User: What surface of this phage tail protein does the minibinder cover?

Target: MAAKNETLINGVQLTASAVALYTSPVNGAGTRVVAFTATNSSAGTETYTLHVVPSGGSADSTNVLVKAKSLITNEDDEPVAIINHLIPPGGTISVLASTTLTIAVRASGIEFT

Starting binder: DELLRIIDEIIRELGGEDKNTAGFFREIKEFVEKSRDSEKGRQFLEIFEINVKDMYRRHPGLKDLFRRFYELFIEEYGLEPREDVFDDD

Predicted starting complex, target first:
């Protein structure tokens, strides 16, 4: 088993729909999330919702890790729930915000092969 | 408007099968209807580029529509394409 440090999400603004921002390689042995940051740089209070979705699945209440967590203007968050979490092969990190293009996310971790 | 027509086709084909992806394209449709802001266009395009392989995998019959959307959106907002977005063939 090999391990490779990777940027999983290289900084992106969220939409209001839970779309996949990272997919663990289908042919790998999974991905461990080492760091995850969500930052609200907008003028108002917004929320973000974070899912770790199994391969072939959809973001729903069975796979949510952070539900509508409030961030005020210029607030950042590093959610404990995803740190050291394993993303199974073909699984995704899927994230959404209360308002499109208000919260940016970044993640890094270790891809196992 | 060809871009809006393609977006509507994508939303229609996704229907109730993939509410999250359909929601994403509805957000893009609203953006296209209201704004010419190329910086926000780039942000939407970046999300599309990250997600499109997952969308293909889940909806292989929509590959041509996703490719056409990408081409039209880039042209509309004067954006730069990435090379490997559609190299799954």

Expert: It covers a patch of strands and loops, running from target V12 to L21 and including target T100 and L101. The binder meets it with helices 2 and 3. All structures and binding effects here are computed, not measured. Each step is compared with the template, the best design so far. Residues belong to the binder unless marked as the target's.

User: What do E46Y, I50P and D54E do together?

Expert: Predicted binding is weaker. In the template, E46 and I50 rest on target V12, I50 also meets target L21, and D54 only grazes the surface. The variant has no reliable placement. Proline may disrupt helix 3, but no mutation is isolated.

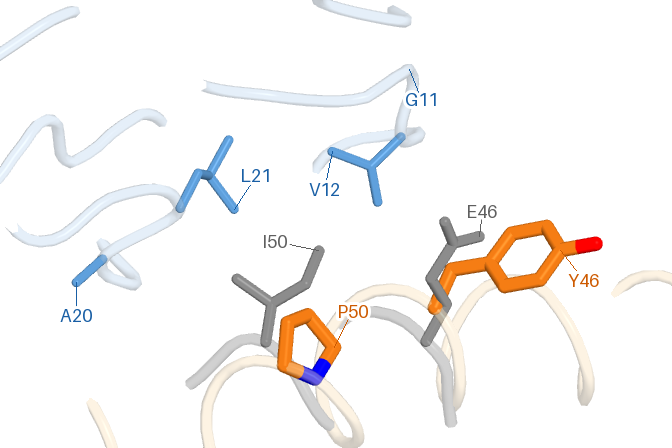
E46Y and I50P near target V12 and L21, with old side chains gray, new ones orange and target residues blue. In every panel, a dashed line is a polar contact in that particular model; the discussion ignores those that don't recur across predictions.

User: How about T21Y with G61K?

Expert: Predicted binding is stronger, and this becomes the template. T21 had no lasting contact, whereas Y21 lies against target V19 and hydrogen-bonds to the backbone of target A20, a bond N51 gives up. Position 61, in helix 4, makes no steady contact either way. The ring's reach is the likelier cause, though neither mutation is tested alone.

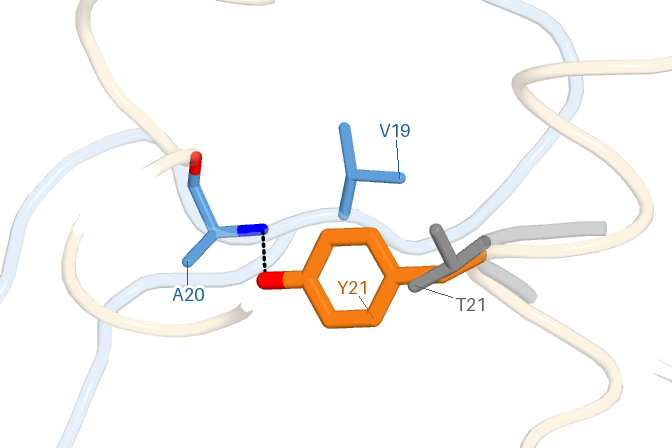
T21Y beside target V19 and A20.

User: And N20H, F24W and F44Y?

Expert: They make predicted binding much weaker, with no dependable pose. N20 sat on target A18, F24 on target T15 and V19, and F44 on target T100 and L101. Each replacement is larger, so crowding is plausible.

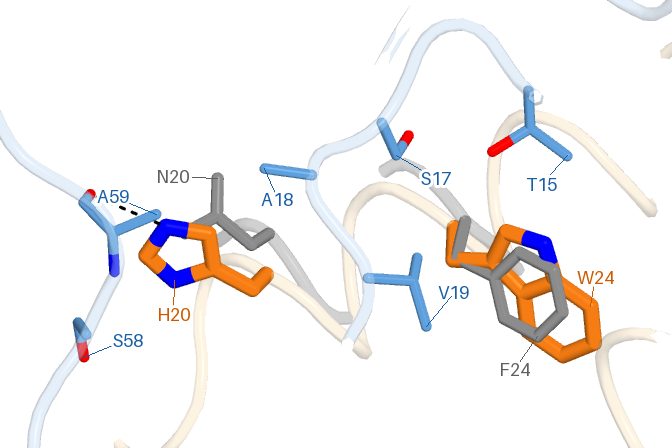
N20H and F24W near target T15, S17, A18 and V19.

User: What happens with I47L?

Expert: The prediction is weaker binding. I47, in helix 3, touches target V12 and T15, while leucine keeps only target V12. The hydrogen bond to target A20 also passes from Y21 back to N51. Leucine branches farther from the backbone, which may fit this spot less well.

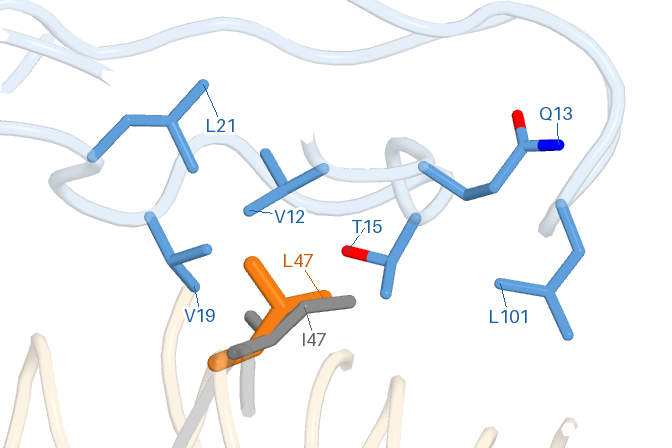
I47L among target V12, T15 and L21.

User: What about K40R?

Expert: Predicted binding weakens. Both side chains lie on target L101 and carry a positive charge, so the local contact does not explain it. Elsewhere, Y21, D54 and R57 lose contacts while N51 gains some, suggesting a shifted fit.

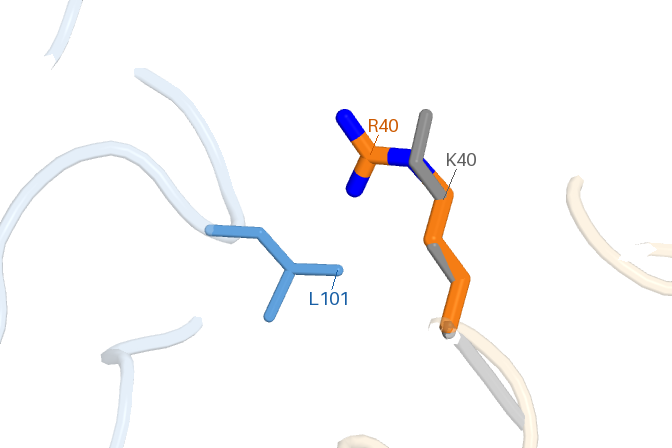
K40R beside target L101.

User: Next, Y21L and F24T?

Expert: Binding is predicted to be much weaker. L21 loses the tyrosine's contacts with target V19 and A20. T24 keeps target T15, but loses target V19 and the backbone hydrogen bond to target S17. These smaller side chains in helix 2 probably leave the valine poorly covered.

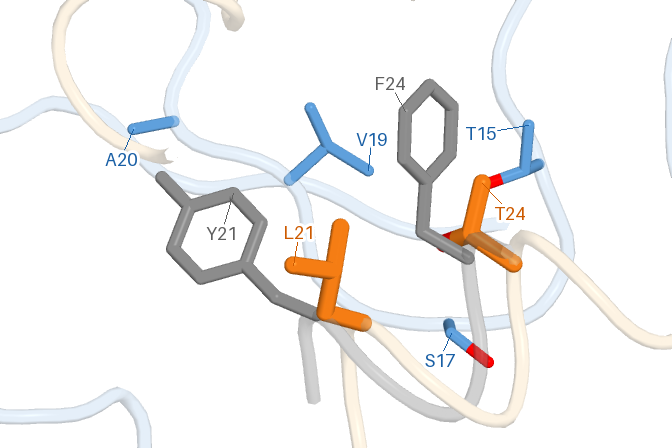
F24T and Y21L near target T15, S17, V19 and A20.

User: How does Y21W fare with E27M?

Expert: Predicted binding is far weaker, and the binder finds no convincing position. E27 hydrogen-bonded to the backbone of target A16 and S17, and to the side chains of target S17 and T100. Methionine cannot reproduce that network, although tryptophan's bulk at 21 may also contribute.

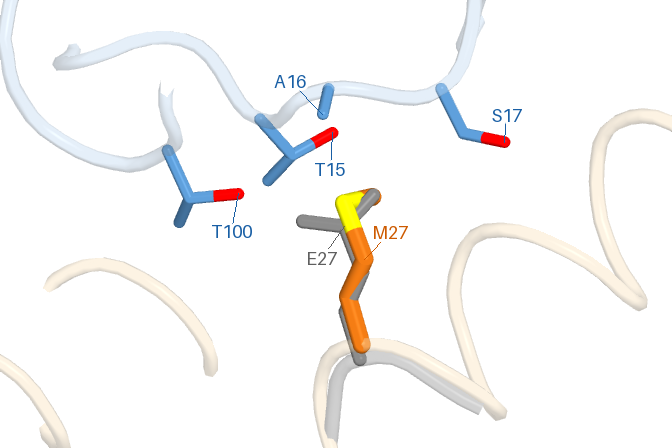
E27M near target T15, A16, S17 and T100.

User: What follows from E27T, F44H and R58Y?

Expert: Much weaker predicted binding, in a different pose. T27 leaves the loop for target A20 and T23, H44 moves from target T100 and L101 to target V19, and Y58 lacks the arginine's bond to the backbone of target G57. The old contacts may have helped set the orientation.

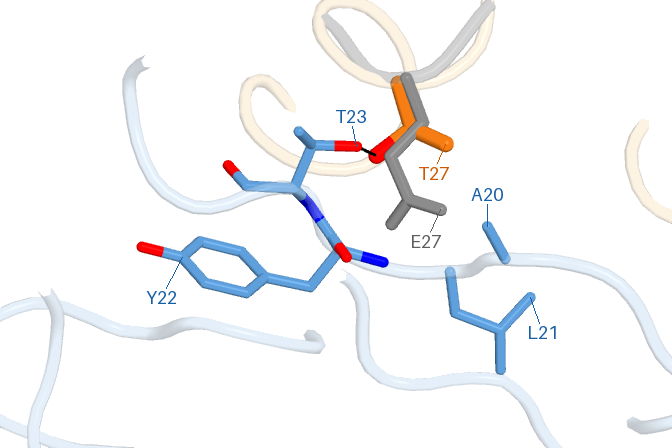
E27T near target A20 and T23, with the template overlaid on the variant.

User: And I47G alone?

Expert: Predicted binding becomes much weaker, and no trustworthy pose emerges. Glycine removes the side chain that covered target V12 and T15, and it tends to destabilize helices. Either effect could matter.

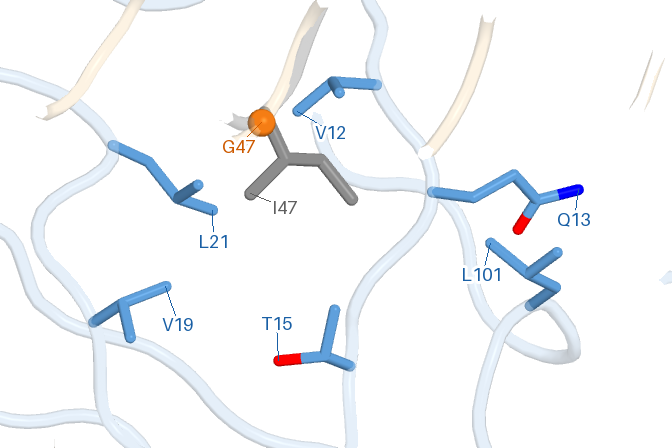
I47G near target V12 and T15, with the variant overlaid on the template.

User: What about N20R, Y21E and E27D?

Expert: The trio gives far weaker predicted binding, with no secure placement. The old residues touched the target loop from A16 to A20. New charges beside the nonpolar target A18 and V19 may be unfavorable, but the mutations cannot be separated here.

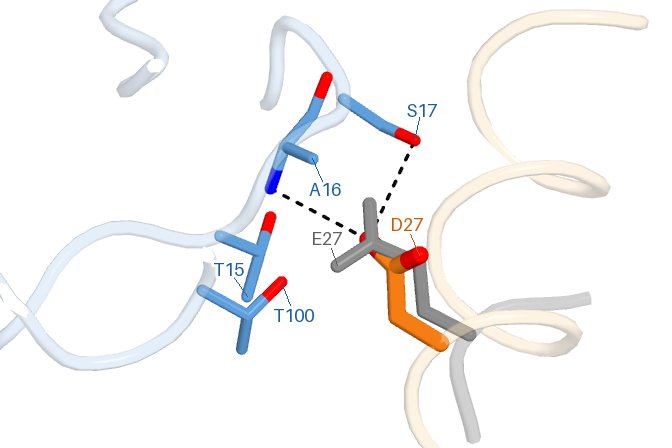
E27D near target T15, A16, S17 and T100.

User: What does F44A do?

Expert: It leaves predicted binding much weaker. The ring lay against target T100 and L101, while alanine makes no stable contact, and K40 loses target L101 too. This patch appears to need a large nonpolar partner on helix 3.

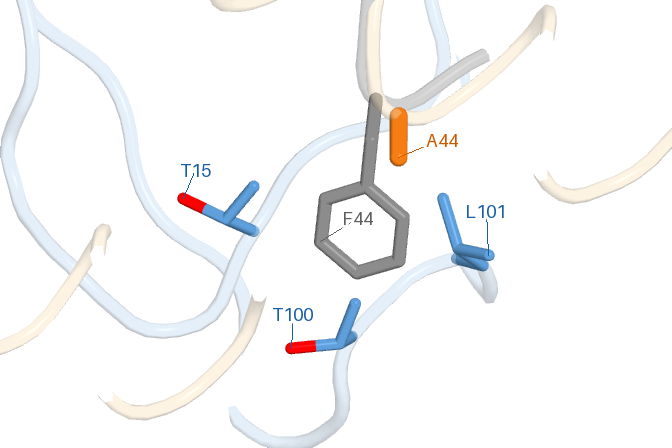
F44A near target T15, T100 and L101.

User: And E27D by itself?

Expert: Predicted binding is stronger, making this the new template. Aspartate keeps hydrogen bonds to target A16 and S17, and now rests against target T15 and T100. G23 gains a backbone bond to target S17, Q43 bonds to the backbone of target Q13, and F44 reaches target T15, although Y21, I47 and I50 lose contacts. The shorter acid may let helix 2 settle closer. The earlier trio's loss therefore probably involved N20R or Y21E.

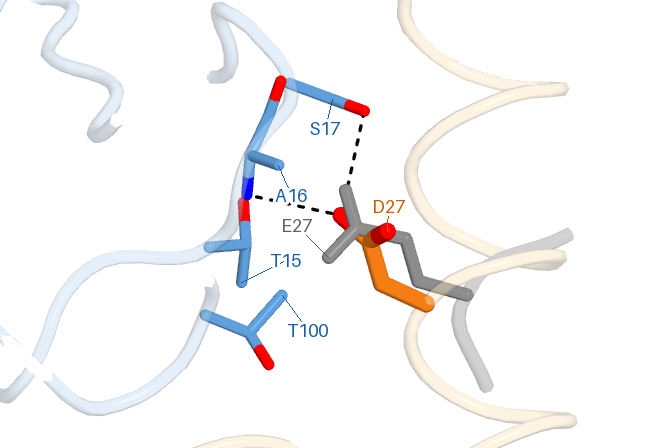
E27D beside target T15, A16, S17 and T100.

User: How do N51T and R58A compare?

Expert: Predicted binding is about the same, so the template stays. T51 keeps the hydrogen bond to the backbone of target A20 and leans on target V19. A58 loses the arginine's bonds to target G56, G57 and S58. Those seem dispensable, unless gains elsewhere offset them.

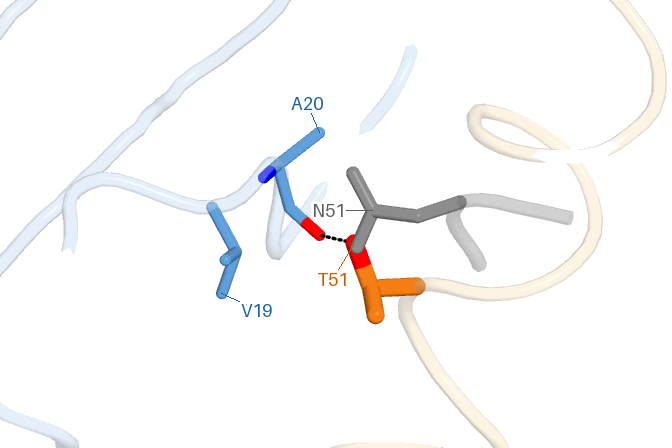
N51T beside target V19 and A20.

User: What about I47V?

Expert: Here predicted binding is weaker. In this template I47 touches target V12 and L21, whereas valine touches target T15 instead. Q43 loses its bond to target Q13, and I50 loses target A20. The shorter side chain may fill the space less completely.

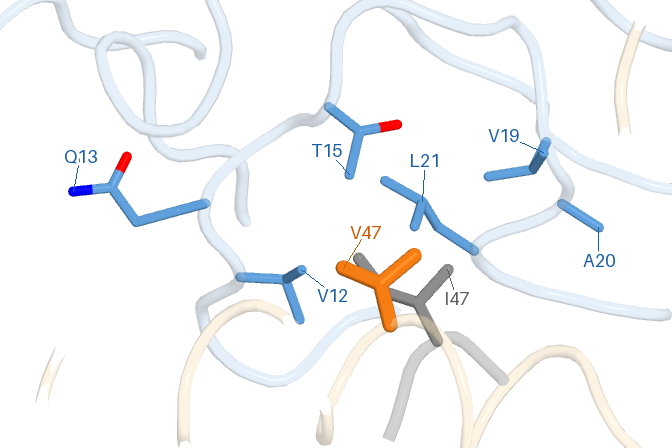
I47V among target V12, T15 and L21.

User: And N20V, I50V and R58N?

Expert: Together they weaken predicted binding. V20 keeps target A18, adds target V19 and makes a backbone bond to target S17. V50 retains target A20 and L21. N58 loses the arginine's bonds, and D27 trades a bond to target S17 for one to target T100. The contacts point to no clear cause.

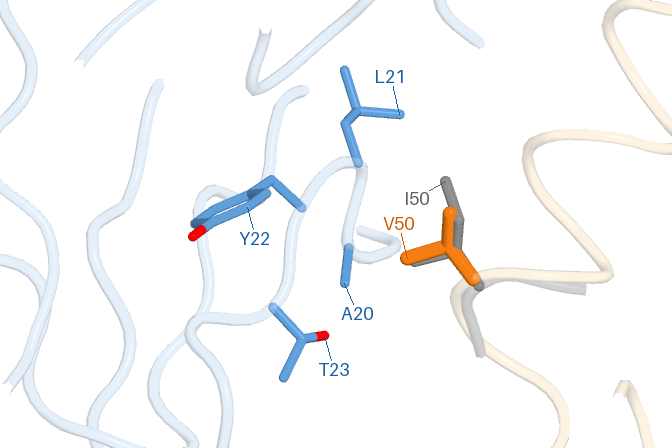
I50V near target A20, L21 and T23.

User: What happens with V52A?

Expert: Predicted binding is essentially unchanged, and the template stays. Neither residue at this helix 3 position has a steady target contact, which probably explains the tolerance.

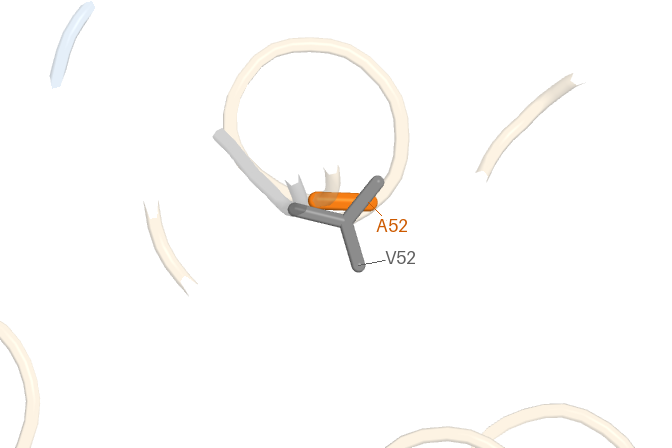
V52A, with no target residue near enough to show.

User: How about I47V, D54L and E76R?

Expert: The combination gives stronger predicted binding and becomes the template. V47 touches target T15 and L21, giving up target V12. L54 brushes target A20, T23 and T92, where D54 had no lasting contact. Position 76, in helix 4, stays off the target. Since I47V alone is unfavorable, the gain presumably depends on D54L, E76R or both. Removing acidic residues might help, but the contacts explain little.

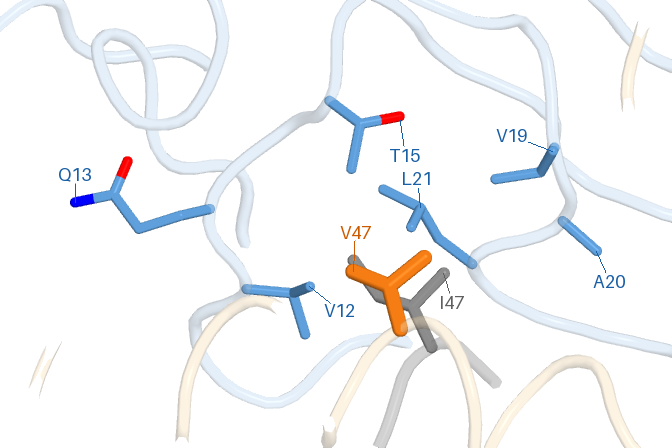
I47V near target T15, V19 and L21.

User: What do F24Q and V47N do?

Expert: They make predicted binding far weaker. Q24 keeps target S17 and V19 but loses target T15. N47 keeps target T15 and bonds to the backbone of target Q13, but loses target L21. D27 also loses contacts with target A16 and S17. Polar amides seem poor substitutes for nonpolar packing here.

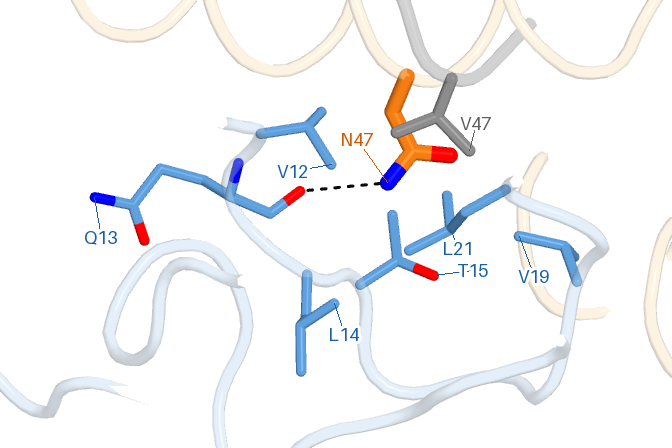
V47N near target Q13, T15 and L21.

User: And F24I, Q43M and R57A?

Expert: Predicted binding is much weaker. I24 keeps only target V19, losing target T15 and S17. M43 adds target L101 to its contact with target Q13, and A57 drops a faint touch on target V26. G23 and D27 also lose backbone bonds to target S17. The ring at 24 may help seat helix 2, though its removal is not isolated.

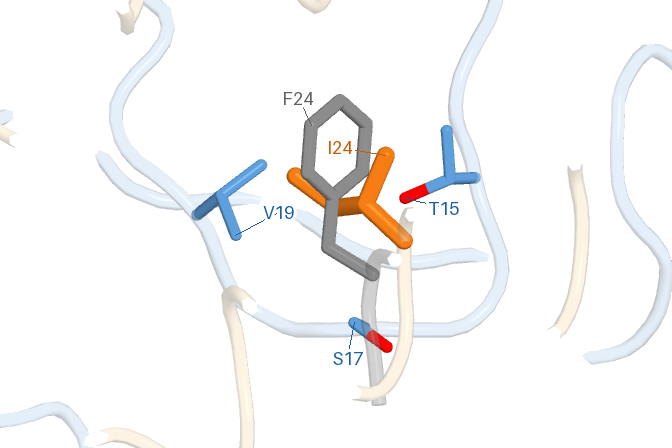
F24I near target T15, S17 and V19.

User: Which design is best overall?

Expert: The template carrying T21Y, E27D, I47V, D54L, G61K and E76R. Its predicted binding is much stronger than the starting design's, and its modelled interface is confident.

Final binder: DELLRIIDEIIRELGGEDKNYAGFFRDIKEFVEKSRDSEKGRQFLEVFEINVKLMYRRHPKLKDLFRRFYELFIERYGLEPREDVFDDD

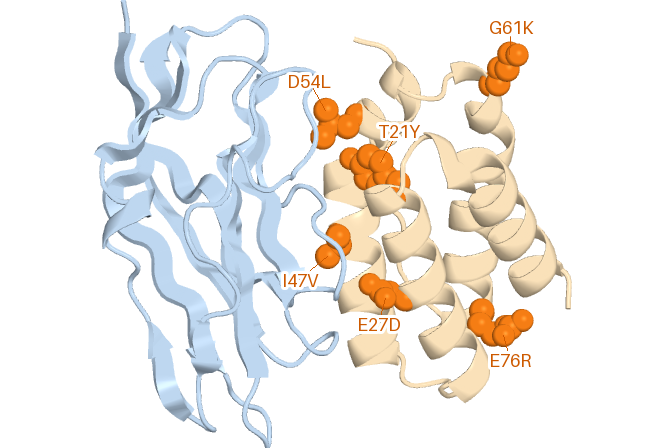
The final complex, with the target pale blue, the binder pale orange and side chains that differ from the start as orange spheres.

User: What does this target want from a binder?

Expert: On helix 2, the predictions favor a short acid at 27 to hydrogen-bond with target A16 and S17. They also favor phenylalanine at 24 over target T15 and V19, and tyrosine at 21 against target V19, although those positions only change alongside others.

On helix 3, they favor phenylalanine at 44 and lysine at 40 against target L101, with branched nonpolar residues at 47 and 50 covering target V12, T15 and L21. At 47, isoleucine beats leucine and valine in single mutations, and valine is carried forward only with D54L and E76R. A small polar residue at 51 can bond to the backbone of target A20, while 52 and perhaps 58 are forgiving.

The predictions argue against stripping the side chains at 44 or 47 and, less directly, against proline within helix 3, replacing F24, or removing the acid at 27.